The target is the GrdX protein from Lachnospiraceae.

Target sequence: MHKKFIFITNNPSISQKYQNHDSIFVQYLAEYDFCDILRETQSFIEKGYHLMTHPLASNLKPKQCPYKSVLLSKDIAVFSAERDSEIIKLSIQTADKLSKGMKNPRWNEKCLKDFQIIDMSVVESALQSSLLRQWVM

Starting minibinder sequence: SRMRRFLRDILRKLEENDPNTPITKRLRRALDEGSKSAYFEFFFGIPFPGMSEDELEELFEEIFFFYN

Backbone model:
Amino acid sequence: MHKKFIFITNNPSISQKYQNHDSIFVQYLAEYDFCDILRETQSFIEKGYHLMTHPLASNLKPKQCPYKSVLLSKDIAVFSAERDSEIIKLSIQTADKLSKGMKNPRWNEKCLKDFQIIDMSVVESALQSSLLRQWVM
Amino acid sequence: SRMRRFLRDILRKLEENDPNTPITKRLRRALDEGSKSAYFEFFFGIPFPGMSEDELEELFEEIFFFYN
Repeated sequence: MHKKFIFITNNPSISQKYQNHDSIFVQYLAEYDFCDILRETQSFIEKGYHLMTHPLASNLKPKQCPYKSVLLSKDIAVFSAERDSEIIKLSIQTADKLSKGMKNPRWNEKCLKDFQIIDMSVVESALQSSLLRQWVM
Repeated sequence: SRMRRFLRDILRKLEENDPNTPITKRLRRALDEGSKSAYFEFFFGIPFPGMSEDELEELFEEIFFFYN
């Protein structure tokens, strides 16, 4: 992988907007649910990737919002590998706890679009930071 | 606050998509209420008991503004 950043995402709006970005590679996993995205993120951290966004940043309640996007980098680090591993582990535990016993609601297309907008807005806030702005703007 | 400004930006985008969806209405109500506990409830779907406004602000900075 030659790009500085990777999105791990099931959000089609992220895929559509960033698929041809110069600095961001999009790994679009349309069939993954919220918790699957978090577990995939954990796998990348184990391979030496670093969190660029908090894994719970858009919606802690996975059954309510089906979309999750996480930004990672192999080369740039905000925290230690140990801290990143702790953050993703706690995020998975929190998401599993909050989803326990909940039914999957059927969202119409307008609500699904709203959730895509919210997820994308949260991760784009990180892209506006002084750290990341030079790479993605 | 940064969280309030952030949520207003999201609301504008949701209203552009459809001003009358349940999610847009929930966000508008949270912003009308204007408390950090209302913002927490919007994102997490539960009340977050036992936290002060300052503690909620720190949590929001950690989760949503990771690099700011």

All structures here are computed rather than measured, as is every judgment of whether a change raises, lowers or preserves binding.

Under Ile23→Thr + Phe64→Leu, the predicted affinity of this binder moves downward. Ile23, in the binder's second helix, lies against the target's Asp114 and Phe115, and the smaller, more polar threonine keeps only Asp114. Phe64, in the fourth helix, rests on the target's Ala57 and Val122, whereas leucine finds no lasting contact. Binder Asn17 also loses its hydrogen bond to Asp114, and gains elsewhere, including a salt bridge from binder Lys13 to target Glu124, do not compensate. Lost hydrophobic contact is a reasonable explanation, though either mutation could be responsible. The starting design stays.

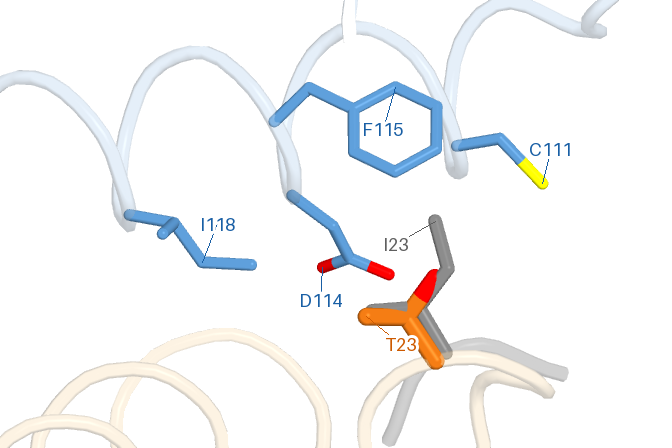
Ile23→Thr near the target's Cys111, Asp114, Phe115 and Ile118, with the old side chain in gray, the new one in orange and target residues in blue. Each close-up shows one of several predicted models, with close polar atoms joined by dashes; the discussion ignores those that don't recur across predictions.

Asp18→Glu + Gly45→Ala may render the binder far less potent at binding the target than the starting design, according to the prediction. Asp18 sits in the loop after the first helix and forms a salt bridge with the target's Lys110, while Gly45, in another loop, only grazes the target's Lys61. The mutant cannot be placed reliably on the target, so there are no new contacts to read. Glutamate keeps the charge but lengthens the reach, and alanine restricts a backbone that glycine leaves flexible. Either might upset a loop, and neither is kept.

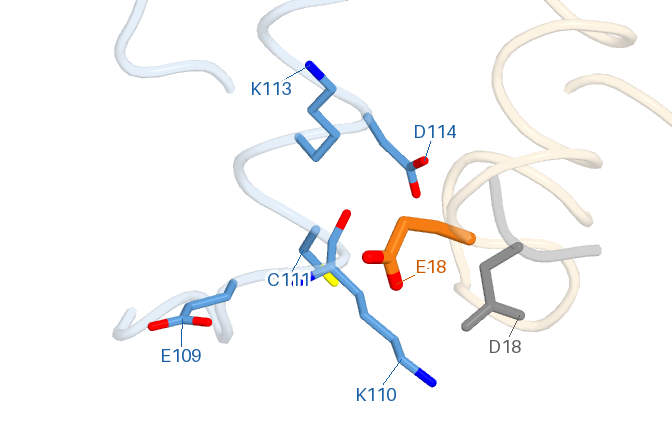
Asp18→Glu, with the mutant laid onto the earlier design's pose, near the target's Lys110, Cys111, Lys113 and Asp114.

Arg26→Leu renders the binder neither more nor less potent in the prediction. This second-helix arginine just brushes the target's Gln64, and leucine makes no consistent contact. Elsewhere, binder Phe42 picks up the target's Ile118, while binder Tyr67 loses a hydrogen bond to the backbone of target Leu51. Position 26 seems too peripheral for its charge to matter much, and the arginine stays.

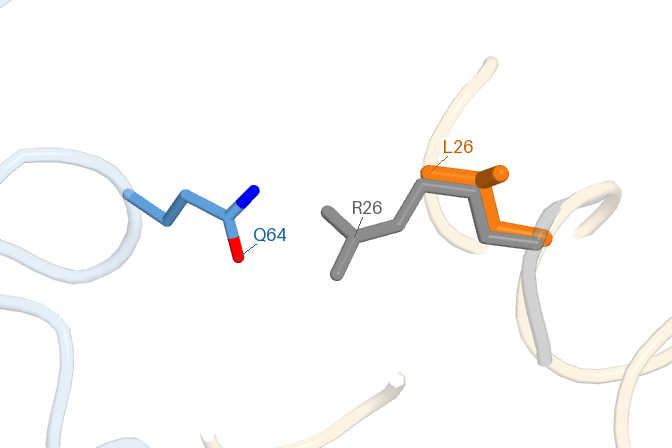
Arg26→Leu beside the target's Gln64.

Summary for Phe44→Glu: a predicted setback. Phe44, in the third helix, has only a glancing contact with the target's Lys61. Glutamate settles against that lysine, but despite the opposite charges no salt bridge appears. Meanwhile binder Tyr67 loses both its hydrogen bond to the Leu51 backbone and its contact with the target's Val78. The local contacts do not explain the drop. Perhaps the aromatic ring helps support the binder's own fold, and in any case it is retained.

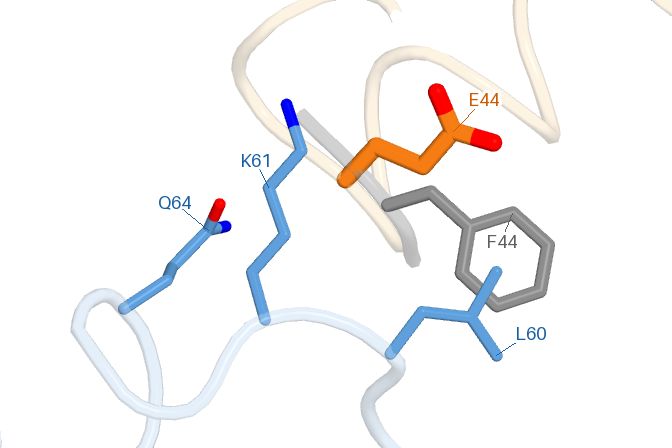
Phe44→Glu near the target's Leu60, Lys61 and Gln64.

Next comes Leu14→Lys + Ile63→Val, whose predicted binding is far weaker than that of the best design so far. Leu14, in the first helix, nestles among the target's Asp114, Ile117 and Ile118. Ile63, in the fourth, covers the target's His54, Leu56 and Ala57. No trustworthy bound arrangement emerges for the mutant. Lysine might look like a partner for Asp114, but it would also bring a charge next to the isoleucines, and valine would shorten the reach of position 63. The pair is dropped without showing which matters more.

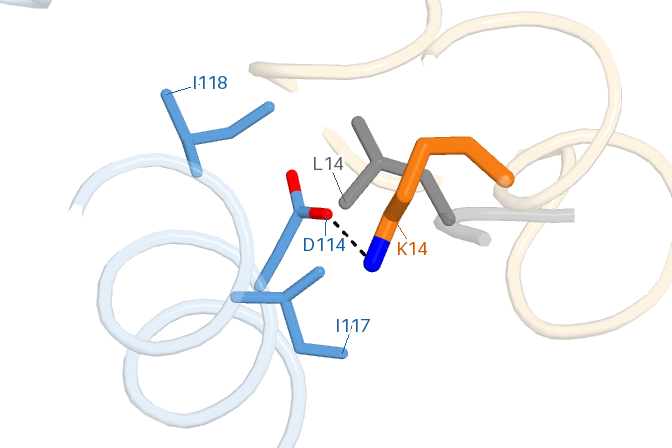
Leu14→Lys near the target's Asp114, Ile117 and Ile118.

Thr21→His makes predicted binding much weaker. Thr21, in the loop leading into the second helix, sits against the target's Asp114 and hydrogen-bonds to it. With histidine, the model no longer settles on a dependable complex. Since this is a single mutation, the effect belongs to position 21. Histidine can donate a hydrogen bond too, but its bulky ring probably cannot match the short reach and geometry of the threonine hydroxyl. Thr21 stays.

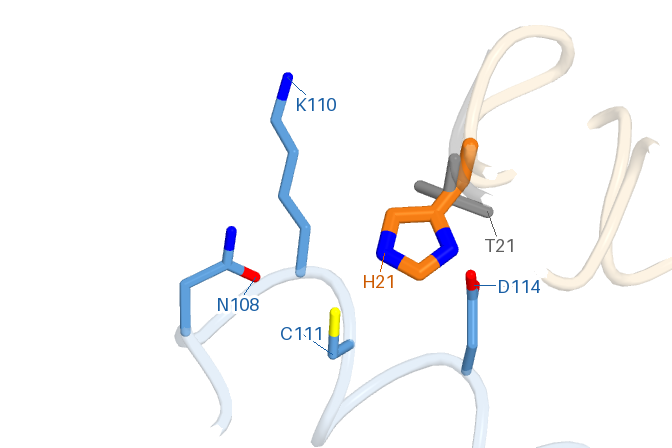
Thr21→His near the target's Asn108, Lys110, Cys111 and Asp114.

Under Lys36→Ala, the predicted affinity moves upward. Neither side chain at this third-helix position has a persistent contact with the target, so the effect looks indirect. Binder Ile46 now meets the target's Leu98, and binder Tyr67 reaches the target's Ser129 while giving up its hydrogen bond to the Leu51 backbone. Alanine favors helices and may steady this part of the binder, though the contacts cannot establish that. This mutant becomes the best design so far, and Ala36 is carried forward.

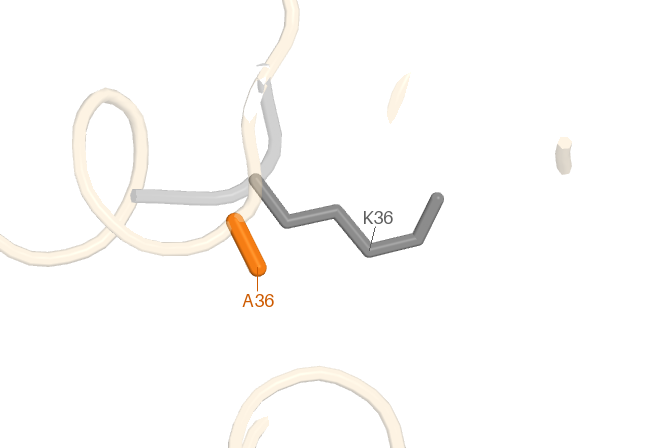
Lys36→Ala, with no target residue close enough to be drawn.

Phe43→Arg + Glu62→Ile may render the binder much less potent than the best design so far, going by the model. Phe43, in the third helix, lies along the target's Ser58 and Asn59, and its backbone hydrogen-bonds to the backbones of Leu60 and Lys61. Glu62, in the fourth helix, forms a salt bridge with the target's Arg83. The mutant's position on the target is too uncertain to interpret. Arginine would bring positive charge toward a loop that already carries Lys61, and isoleucine can offer Arg83 no polar partner. Both are plausible costs, and neither mutation is adopted.

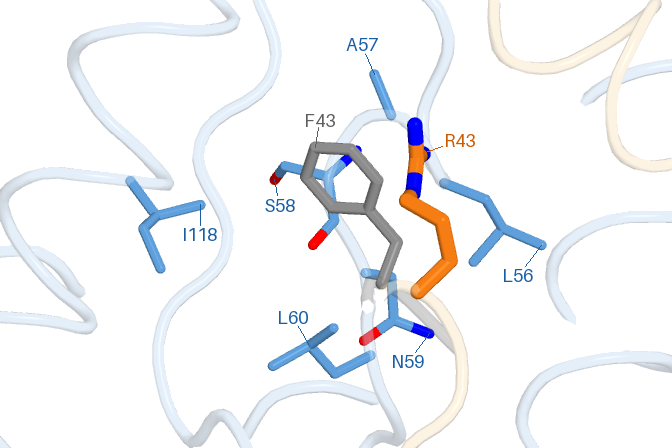
Phe43→Arg near the target's Leu56, Ala57, Ser58, Asn59, Leu60 and Ile118.

Tyr67→Ser leaves the binder about equally potent in the prediction. In the best design so far, this residue near the C-terminus hydrogen-bonds to the target's Ser125 and leans on Ser125, Ala126 and Ser129. Serine retains only a hydrogen bond, now to Ser129. Binder Phe43 and Ile46 also lose touch with the target's Asn59 and Leu98, respectively. That so much side chain can go suggests the tyrosine ring contributes little in this arrangement. With nothing gained, the mutation is not carried forward.

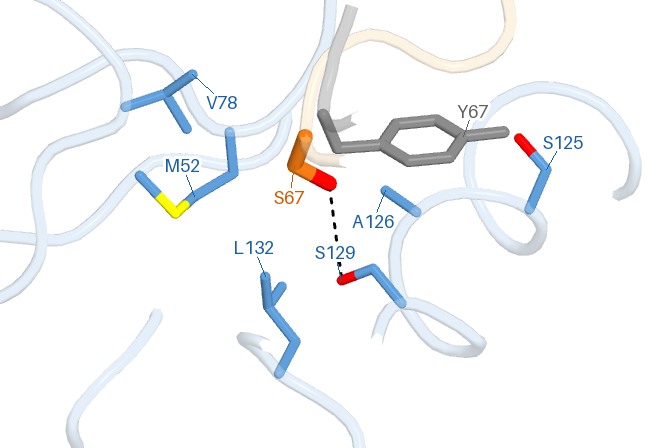
Tyr67→Ser near the target's Met52, Val78, Ser125, Ala126, Ser129 and Leu132.

Summary for Phe6→Met: a neutral change in predicted binding. Phe6, in the first helix, rests against the target's Val122 and Ser125, and methionine covers the same residues. Binder Phe43 trades the target's Asn59 for Val122, and binder Tyr67 loses Ala126. A flexible hydrophobic side chain apparently serves as well as an aromatic one here. The design keeps Phe6.

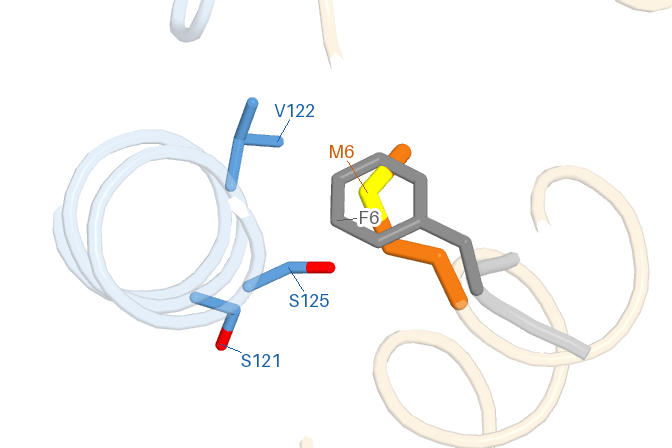
Phe6→Met near the target's Ser121, Val122 and Ser125.

For the Leu14→Ala mutant, computed binding is far weaker than that of the best design so far. Where leucine fills the space by the target's Asp114, Ile117 and Ile118, alanine only skims Asp114 and Ile117. Binder Ile10 takes up contact with Ile118 and binder Thr24 gains a hydrogen bond to Asp114, but binder Lys13 loses its hydrogen bond to the target's Ser121. A methyl group is probably too small to cover this hydrophobic patch, and the adjustments around it do not make up the difference. Leu14 is retained.

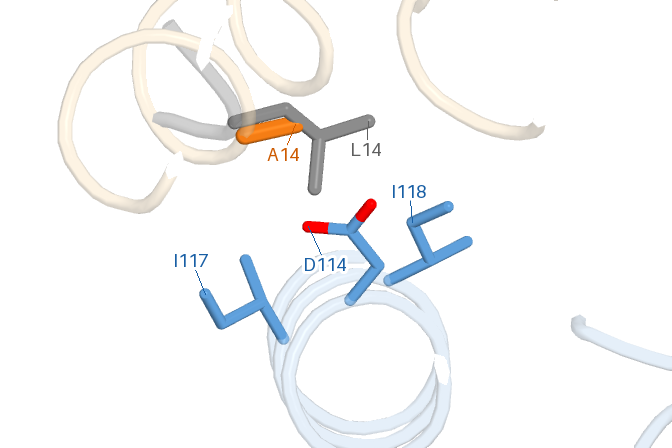
Leu14→Ala near the target's Asp114, Ile117 and Ile118.

Glu62→Tyr makes predicted binding essentially no different. The salt bridge to the target's Arg83 gives way to a hydrogen bond with the same arginine, and the ring adds contact with the target's His54. Other contacts shuffle: binder Phe64 gains the target's Ser58, for example, while binder Ile63 loses Leu56. A negative charge is therefore not required at position 62, perhaps because hydrogen bonding plus ring contact is a fair exchange. Glu62 stays.

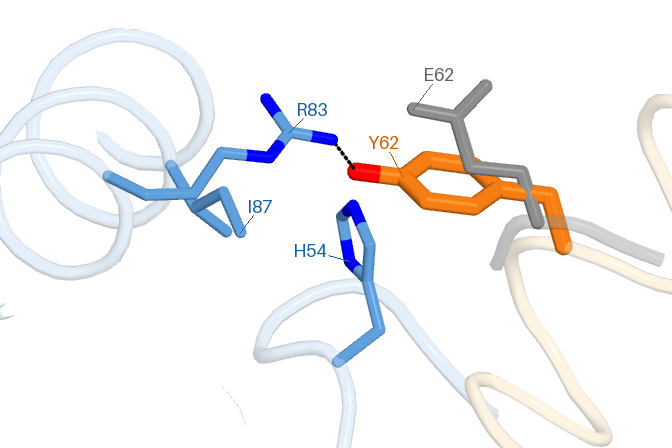
Glu62→Tyr near the target's His54, Arg83 and Ile87.

Under Phe40→Met + Tyr67→Leu, the predicted affinity moves upward. Position 40, in the third helix, has no stable target contact before or after. Position 67 changes partners, with leucine leaving the target's Ser125, Ala126 and Ser129 for the hydrophobic Met52, Val78 and Leu132. The gain comes even though binder Phe43 loses its Asn59 contact and its backbone hydrogen bond to Lys61, and binder Ile46 loses Leu98. A good nonpolar fit for Leu67 is an attractive explanation, but Met40 could be helping through the binder's fold, and neither is tested alone. Both are carried forward in the new best design so far.

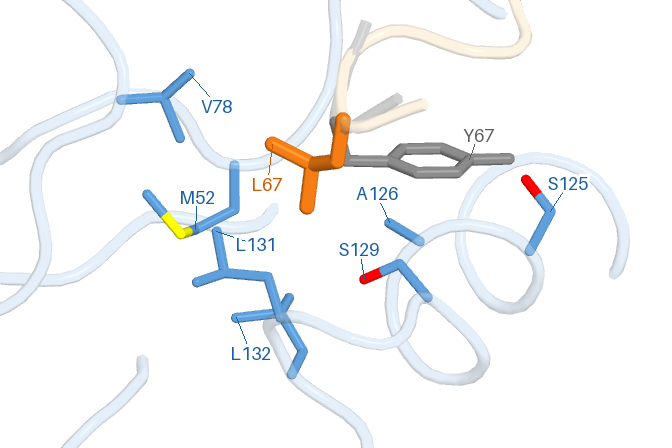
Tyr67→Leu near the target's Met52, Val78, Ser125, Ala126, Ser129, Leu131 and Leu132.

Leu14→Val is predicted to leave the binder about as potent as the best design so far. Unlike alanine, valine still reaches the target's Asp114, Ile117 and Ile118. Small changes elsewhere go both ways: binder Asn17 gains a hydrogen bond to the backbone of target Lys110, while binder Lys13 loses its salt bridge to Glu124. Taken together, the mutants at position 14 suggest a need for enough nonpolar bulk to span the patch, rather than for leucine specifically. The leucine stays.

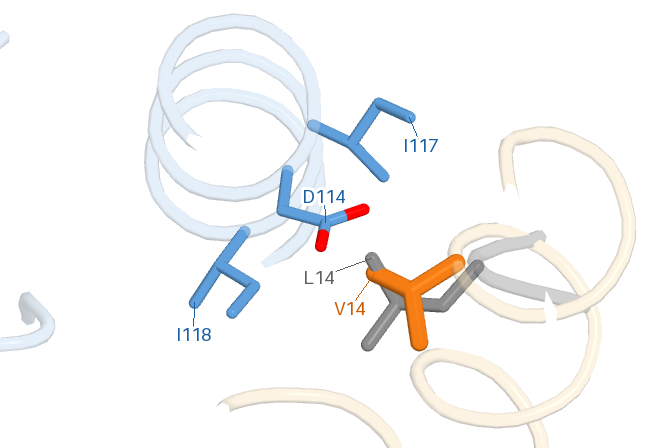
Leu14→Val near the target's Asp114, Ile117 and Ile118.

Arg26→Tyr + Phe43→Leu renders the binder less potent in the prediction. Arg26 now sits close to the target's Lys61, and tyrosine removes that pairing of like charges without making a firm contact of its own. Phe43 has a backbone hydrogen bond to the target's Leu60, whereas leucine only brushes Ser58, Asn59 and Leu60. Binder Ile10 also loses the target's Ser121. Because leucine was tolerated at position 26 earlier, I lean toward position 43 as the cause, with the ring perhaps helping to position the backbone. The pair cannot prove that, and both are discarded.

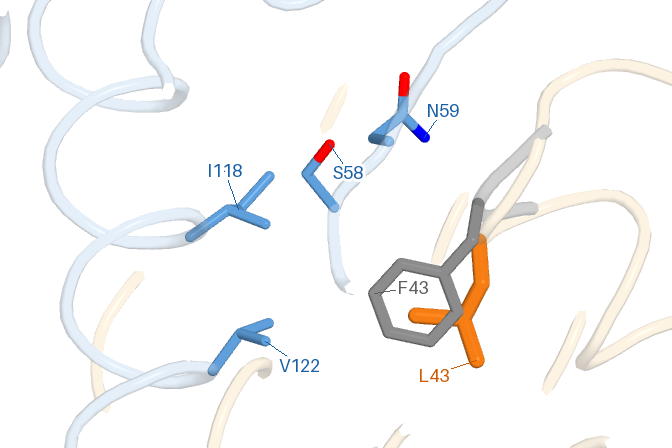
Phe43→Leu near the target's Ser58, Asn59, Ile118 and Val122.

Summary for Phe64→Arg: a large predicted setback. Phenylalanine bridges the target's Ala57 and Val122, while arginine holds no regular contact and the binder shifts on the target. Binder Phe66 loses the target's Leu51 and Ile87, and the salt bridge from binder Lys13 to Glu124 disappears, with only a little new contact elsewhere. Leucine also failed to hold this spot in the first mutant, so the site probably favors the size and shape of an aromatic ring as well as its nonpolar character. Phe64 stays.

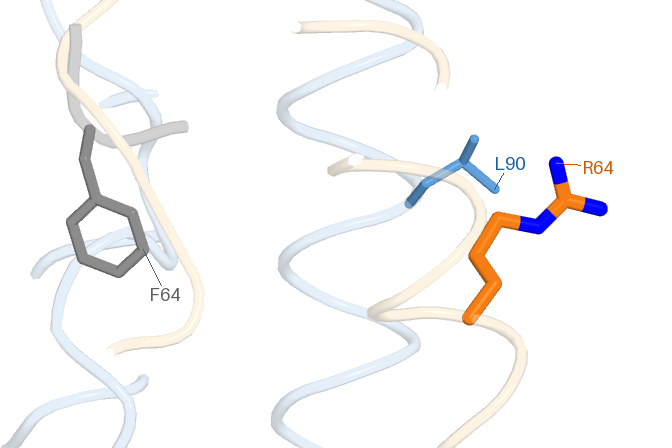
Phe64→Arg, with the old binder laid onto the new pose and the target's Leu90 drawn.

The best design overall is Lys36→Ala + Phe40→Met + Tyr67→Leu. It is predicted to bind far better than the starting design, and its interface is modelled with confidence.

Final sequence: SRMRRFLRDILRKLEENDPNTPITKRLRRALDEGSASAYMEFFFGIPFPGMSEDELEELFEEIFFFLN

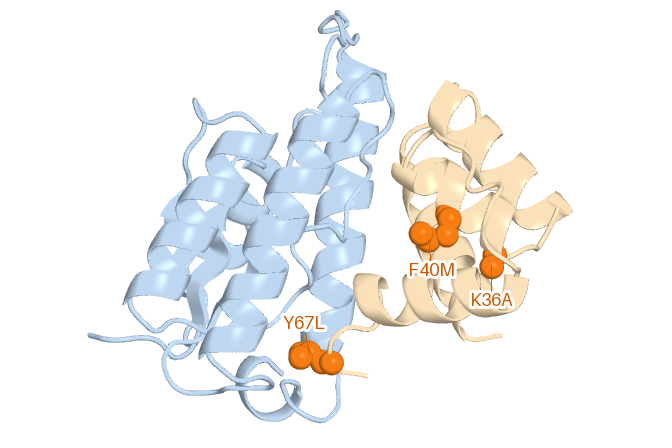
The whole final complex, with the target in pale blue, the binder in pale orange and the side chains that differ from the start as orange spheres.

The predictions favor a binder that covers the target's helical stretch from Lys110 to Ser125 with well-fitted hydrophobic side chains and a few closely placed polar ones. Binder position 14 needs leucine or valine against Ile117 and Ile118, and position 6 accepts phenylalanine or methionine against Val122. Thr21 is worth keeping for its hydrogen bond to Asp114. Asp18 at Lys110 and Ile23 at Phe115 are also sensible to preserve, though they were changed only in pairs.

Around the target's loop from Leu51 to Lys61, the predictions favor Phe64 across Ala57 and Val122, phenylalanines at binder positions 43 and 44, and Ile63 by His54 and Leu56, with the evidence for 43 and 63 again coming from pairs. Phe66, never mutated, makes broad contact from Leu51 to Ile87. Position 62 can meet Arg83 with glutamate or tyrosine. Position 67 is tolerant, with leucine against Met52, Val78 and Leu132 in the best design, which also carries Ala36 and Met40 away from the interface. The changes to avoid are shrinking position 14 to alanine, crowding position 21 with a ring, and putting charged side chains in place of the hydrophobic ones at 14, 43, 44 or 64.